The target is the flagellar secretion chaperone FliS, from unclassified Acidobacteriota.

Target sequence: MMYKRSNTYQEIAVQTSSPTKLVVMLYEGTILFLQQSISAIESNDLDRKRQAVDRAVAVIQHLQSTLDMNRGGEVAAELDKLYSYIHSKILEGSTQLQIAPLEEAIKLLTVLLSGWEEAAKGKNNTRFQRLCSPGRLPNTGRFRLHV

Starting binder sequence: SDDVEGIAVWAFLLMGRLDAETDPARREAIKREIRESKAELRRAAKDPESRRLAAMMIALGHLALDDDPEGEIEQDPLLRDFPEIAERVRRALA

Folding the sequences together gives this model.
């Protein structure tokens, strides 16, 4: 059986968009799914909450699975830990029907999104370069997000 | 109402699931979700940036559904506003 090499539709989407713009889209979608899950909790719509949470988790799992651990080194390892943390906060908020963990996930995703948006514009992305440069990475032994 | 970015992200993930799925019944269920996402994108996309994103995902959706995809791309009213997207998607088929 001969497999056509050009029929993976997800790969076609990557080929027709910049990789950084695709990551930005994935982050924006995740934030919106989490906002929908908060709205669903507030309205006691548990079916819609489950759907929104499942979609948010699916995006986080996709982002985590597509990290290039070989080329990314310490930066990819730090992003992997951040995605695991975000995933755990989403599940905490969903299972306990609590908005605060979901808002924490949104806040962290928003910070990461700003770094990807700078990279997408081709501007000097010193925050993103610090995430990719071992000498300037944030200390992530415990997340230091005080707001 | 629905946000175009969220709908587009979900459609993108559905295409990945379709690429990996071999069971005919599950493939058809995924295709049904893609059809629903295309309809949602048409209703939600109002501003030029969101319409461009919607056009890209709808064009990819025509490919994924694989029911005369070149004809569907050619006839799609939204893609007439974005001929460069239609052309890029057609080239990826070759």
């Amino acid at each position: 059986m001969m497999y056509k090499r050009s029929n993976t539709y997800q790969e076609i989407a990557v080929q027709t968009s910049s990789p950084t713009k695709l990551v930005v889209m994935l982050y924006e979608g995740t934030i919106l799914f989490l906002q929908q899950s908060i709205s669903a909790i507030e309205s006691n719509d548990l079916d819609r909450k489950r759907q929104a949470v499942d979609r948010a988790v699916a995006v986080i799992q996709h982002l985590q699975s597509t990290l290039d651990m070989n080329r990314g080194g310490e930066v990819a390892a730090e992003l992997d830990k951040l995605y695991s943390y975000i995933h755990s906060k989403i599940l905490e908020g969903s299972t306990q029907l609590q908005i605060a963990p979901l808002e924490e996930a949104i806040k962290l995703l928003t910070v990461l999104l700003s770094g990807w948006e700078e990279a997408a514009k081709g501007k000097n992305n010193t925050r993103f370069q610090r995430l990719c440069s071992p000498g300037r990475l944030p200390n992530t032994g415990r997340f230091r997000l005080h707001v | 109402s629905d946000d175009v970015e969220g709908i587009a992200v979900w459609a993108f993930l559905l295409m990945g699931r379709l690429d990996a799925e071999t069971d005919p019944a599950r493939r058809e269920a995924i295709k049904r979700e893609i059809r629903e996402s295309k309809a949602e994108l048409r209703r939600a996309a109002k501003d030029p940036e969101s319409r461009r994103l919607a056009a890209m995902m709808i064009a990819l959706g025509h490919l994924a559904l694989d029911d005369d995809p070149e004809g569907e791309i050619e006839q799609d009213p939204l893609l007439r506003d974005f001929p460069e997207i239609a052309e890029r998607v057609r080239r990826a088929l070759a």

Every structure and binding effect described here is a computer prediction rather than a measurement.

## Step 1: A8L

How does A8L affect the binder compared with the starting design? It is predicted to underperform. A8, in the binder's first helix, only grazes the target's M25, and with leucine there the binder has no reliable modelled placement. The larger side chain may simply lack room.

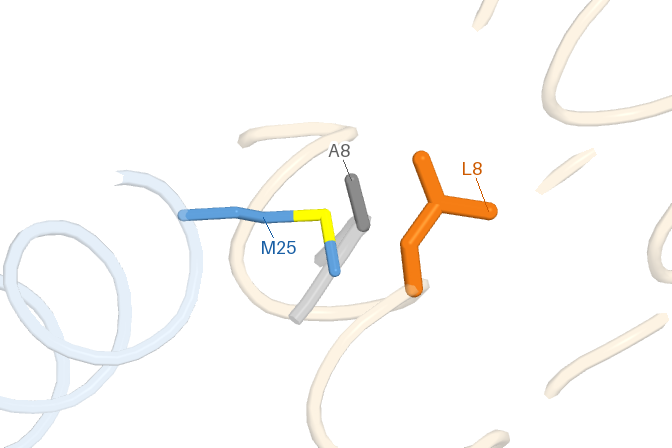
A8L beside the target's M25, with the old side chain gray, the new one orange and target residues blue. Each close-up shows one of several predicted models, with close polar atoms joined by dashes; some don't hold up in repeat predictions, and the text doesn't count them.

## Step 2: E5K+M56E

Does E5K+M56E do anything to binding at all? Yes, it is predicted to strengthen it greatly. In helix 1, the binder's E5 sits near a like charge, the target's E28, whereas K5 forms a salt bridge with E28 and rests against the target's L32. In helix 3, M56 touches the target's T16, while E56 finds no lasting partner.

Turning repulsion into attraction is the likelier explanation, though neither substitution is tested alone. Both are carried forward.

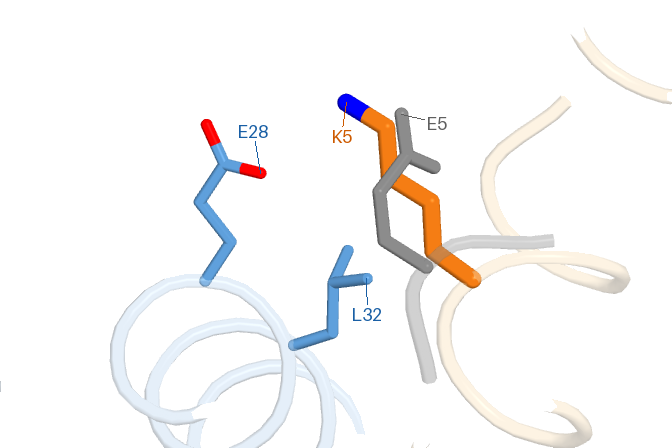
E5K with the target's E28 and L32.

## Step 3: G6F+V89H

Following G6F+V89H, how does the binder compare with the best design so far? Its predicted binding is far worse. G6 in helix 1 only brushes the target's L32 and F33, and V89 in helix 6 has no regular contact with the target. The variant has no dependable pose. A rigid ring may fit poorly at position 6, or histidine may disturb helix 6, but the pair cannot tell us which.

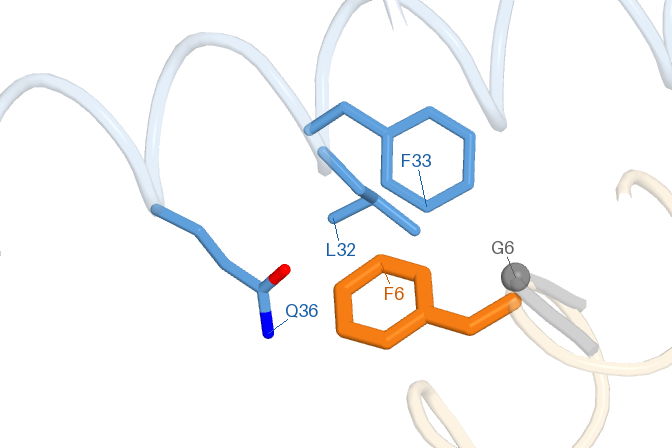
G6F with the target's L32, F33 and Q36.

## Step 4: F12A

How does F12A fare against the best design so far? It is expected to fall far short. The binder's F12, in helix 1, lies against the target's M25 and L26, and with alanine the complex cannot be modelled with confidence. A methyl group presumably leaves most of the ring's hydrophobic space empty.

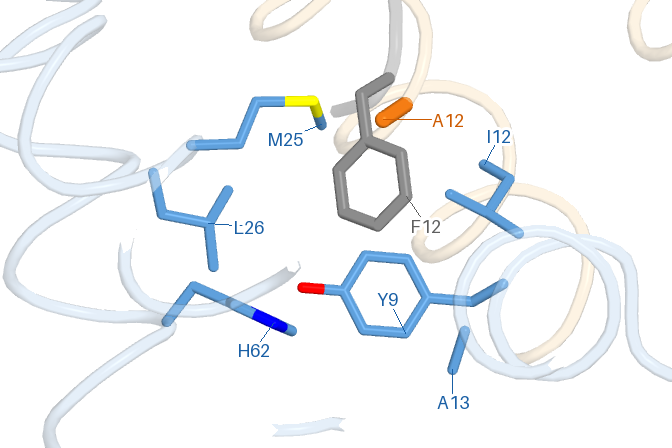
F12A with target residues including M25, L26 and H62.

## Step 5: V9W+W10Q

Does V9W+W10Q change binding? Yes, the prediction is that it weakens it severely. In helix 1, V9 nestles among the target's M25, L26, G29 and F33, and W10 leans on the target's R55. No trustworthy pose remains afterwards. Tryptophan could crowd the valine's niche, and glutamine gives up a broad aromatic face, so either might be responsible.

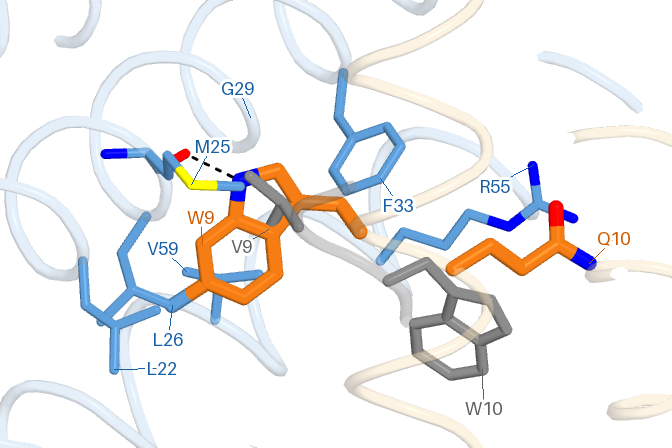
V9W+W10Q with target residues including M25, L26, G29, F33 and R55.

## Step 6: D19Y+V89Y

After D19Y+V89Y, where does the binder stand? It is predicted to bind worse than the best design so far. D19, in helix 1, touches the target's N7 and Y9 and hydrogen-bonds to N7. Y19 keeps both neighbours but loses the bond. Y89 reaches the target where valine does not, meeting I12 and T16 and hydrogen-bonding to T16.

Added contacts therefore need not improve a design. The lost bond may matter, although the two effects cannot be separated.

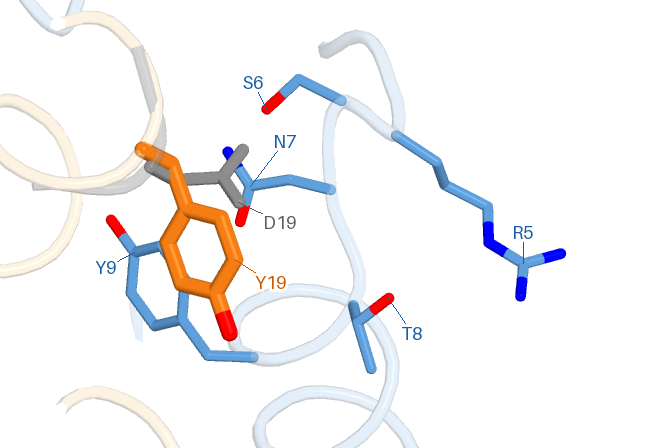
D19Y with target residues including N7 and Y9.

## Step 7: G16I

What does G16I do relative to the best design so far? It is predicted to perform worse. The backbone of G16, in helix 1, hydrogen-bonds to the target's Y9, while I16 instead presses against the target's H62. The binder shifts, its D19 gains a hydrogen bond to the target's Q10, and its L60 leaves the target's A13. Having no side chain probably lets glycine approach more closely.

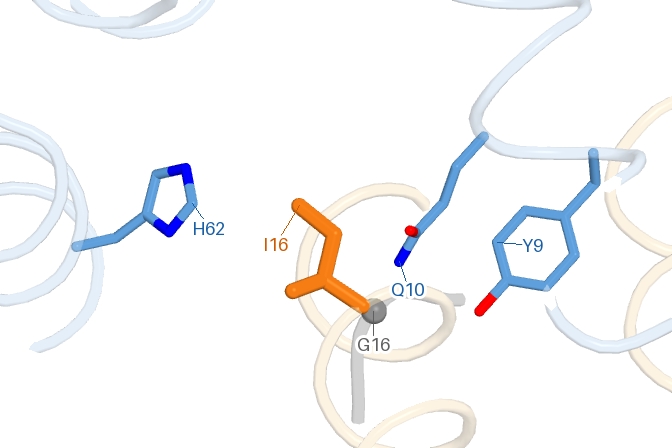
G16I with the target's Y9, Q10 and H62.

## Step 8: V9L

Does V9L make any difference to binding? Yes, it weakens predicted binding sharply. Valine's fit against the target's M25, L26, G29 and F33 gives way to an uncertain pose. Leucine is also hydrophobic, but is one carbon larger and branches farther out. This suggests a tight niche, consistent with the result for the pair containing V9W.

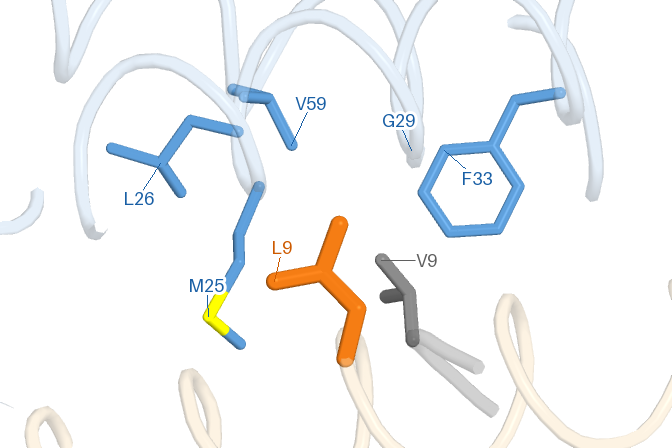
V9L with the target's M25, L26, G29, F33 and V59.

## Step 9: R17F

With R17F, how does the binder measure up to the best design so far? Its computed binding is worse. Arginine and phenylalanine at this helix 1 position both merely skim the target's A58. Elsewhere, the binder's D19 picks up the target's S6, and its L60 loses the target's A13. These small changes do not clearly explain the decline.

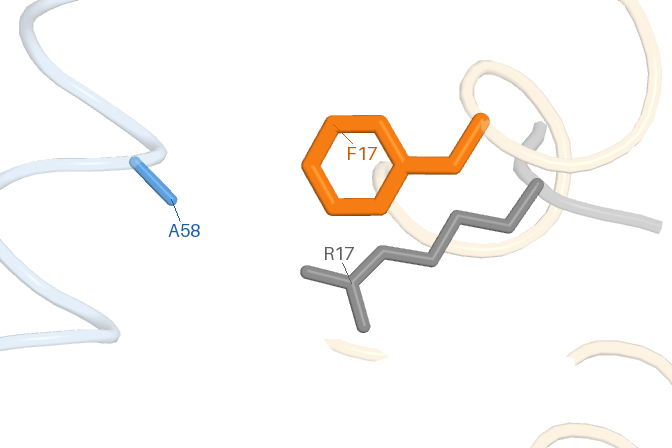
R17F beside the target's A58.

## Step 10: W10Y+A92S

How does W10Y+A92S affect the design? It is predicted to trail the best design so far by a wide margin. W10 lies on the target's R55, and A92 in helix 6 touches the target's I12. The variant has no convincing placement. Tyrosine offers a smaller aromatic surface and serine puts a hydroxyl at a hydrophobic contact, so both are plausible causes.

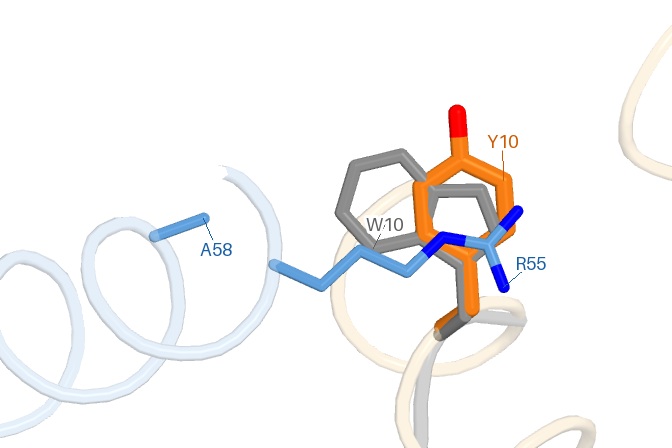
W10Y with the target's R55 and A58, the variant laid onto the earlier design's pose.

## Step 11: L13I

Does L13I affect binding at all? Yes, it is predicted to strengthen it substantially. Both isomers, in helix 1, sit against the target's A58, V59 and H62. Nearby, the binder's K5 now also packs against the target's E28, and its F12 trades the target's M25 for H62.

With size and partners unchanged, shape is the likely reason: isoleucine branches nearer the backbone and may seat the helix better. L13I joins the best design so far.

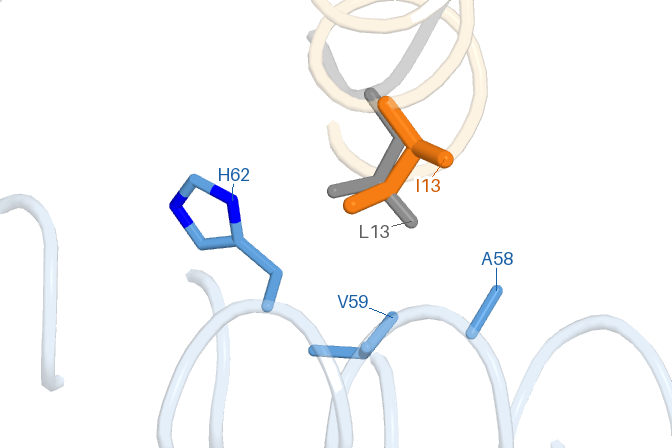
L13I with the target's A58, V59 and H62.

## Step 12: I13F

Following I13F, how does the binder compare with the best design so far? It is modelled as binding far worse. F13 still meets the target's A58, V59 and H62, but the binder's F12 swaps H62 back for M25. The binder's W10 gains the target's F33, and its L60 loses the target's A13. Of the three residues tried here, the compact, beta-branched one seems to fit best, while the ring may push its neighbours out of place.

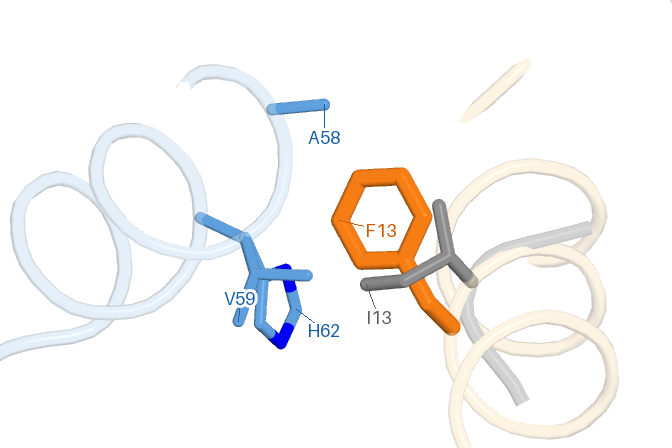
I13F with the target's A58, V59 and H62.

## Step 13: G6M

How does G6M perform against the best design so far? It is predicted to outperform it. Where glycine hardly reaches the target's L32 and F33, methionine settles against both and against Q36. The pose shifts: the binder's F12 regains the target's M25, its V9 loses F33, and its K5 loses its packing against E28.

Methionine's flexible, hydrophobic chain probably moulds itself to this patch. Phenylalanine may be too rigid, though it is only tried alongside V89H. G6M is kept.

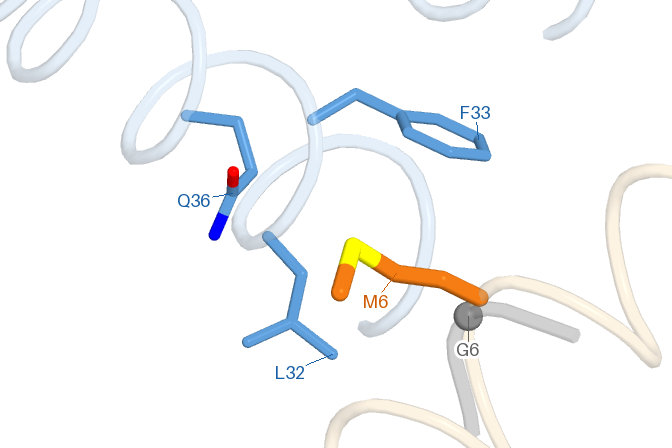
G6M with the target's L32, F33 and Q36.

## Step 14: R88E

Does R88E do anything to binding? Not really, as the predicted effect is about neutral. Both side chains, in helix 6, touch the target's T16, although the pose moves. Threonine is uncharged, which may be why reversing the charge matters so little. R88 stays.

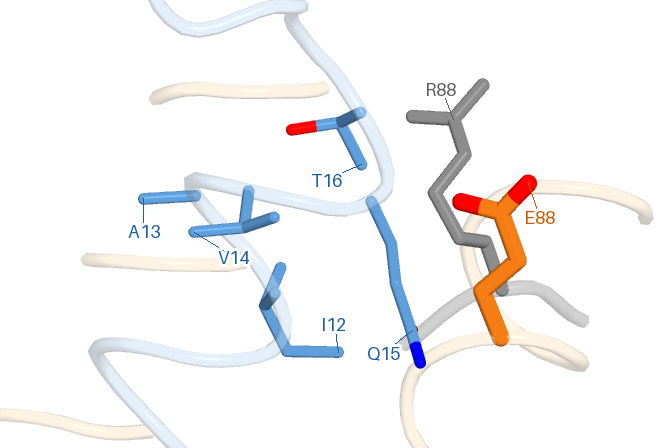
R88E with the target's I12 through T16.

## Step 15: D66A

After D66A, how does the binder compare with the best design so far? It is expected to bind comparably. Position 66 lies in a binder loop, and neither residue holds a contact with the target. The pose shifts, but there is apparently little here to gain or lose. D66 stays.

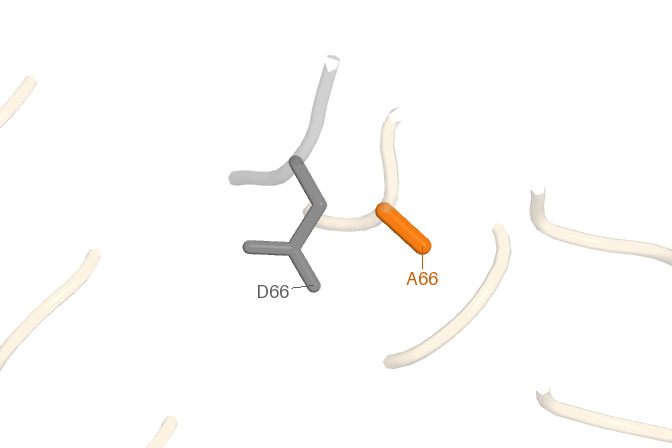
D66A, with no target residue close enough to be drawn.

## Step 16: W10L

How does W10L affect the binder relative to the best design so far? It is predicted to underperform badly. W10 spans the target's R55 and A58, whereas leucine keeps only R55 and the pose shifts. Tryptophan's broad, flat ring can lie along an arginine side chain, and leucine probably covers too little of it. The pairs containing W10Q and W10Y agree, though only this step isolates the position.

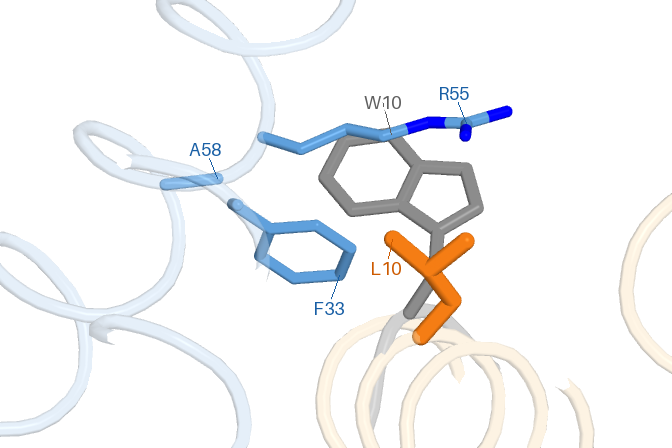
W10L with the target's F33, R55 and A58.

## What the target asks of a binder

The best design overall carries E5K+G6M+L13I+M56E. It has a confidently modelled interface and is predicted to bind far better than the start.

Final binder sequence: SDDVKMIAVWAFILMGRLDAETDPARREAIKREIRESKAELRRAAKDPESRRLAAEMIALGHLALDDDPEGEIEQDPLLRDFPEIAERVRRALA

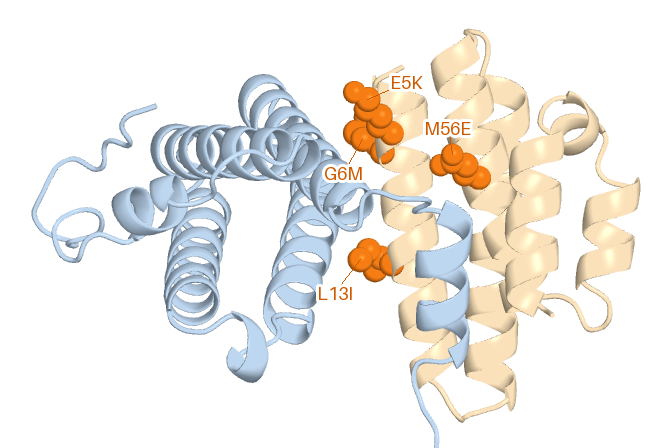
The whole final complex, with the target pale blue, the binder pale orange and the side chains that differ from the start as orange spheres.

Helix 1 carries most of the interface, with support from the binder's M57, L60, R88 and A92 against the target's M25, A13, T16 and I12, respectively. The predictions favor a positive charge at position 5 opposite the target's E28, though that evidence comes from a paired substitution. They also favor a flexible hydrophobic chain at 6 against the target's L32, F33 and Q36.

At the centre, they favor a small valine at 9 over the target's M25, L26 and G29, and tryptophan at 10 across R55 and A58. Position 12 suits a phenylalanine among the target's L22, M25, L26 and H62, and position 13 an isoleucine against A58, V59 and H62.

The predictions argue against adding bulk at binder positions 8, 9, 13 and 16, shrinking 10 or 12, or putting phenylalanine at 17. Positions 66 and 88 tolerate the changes tried. Across the hydrophobic centre, matching the target's shape appears to count for more than adding contacts.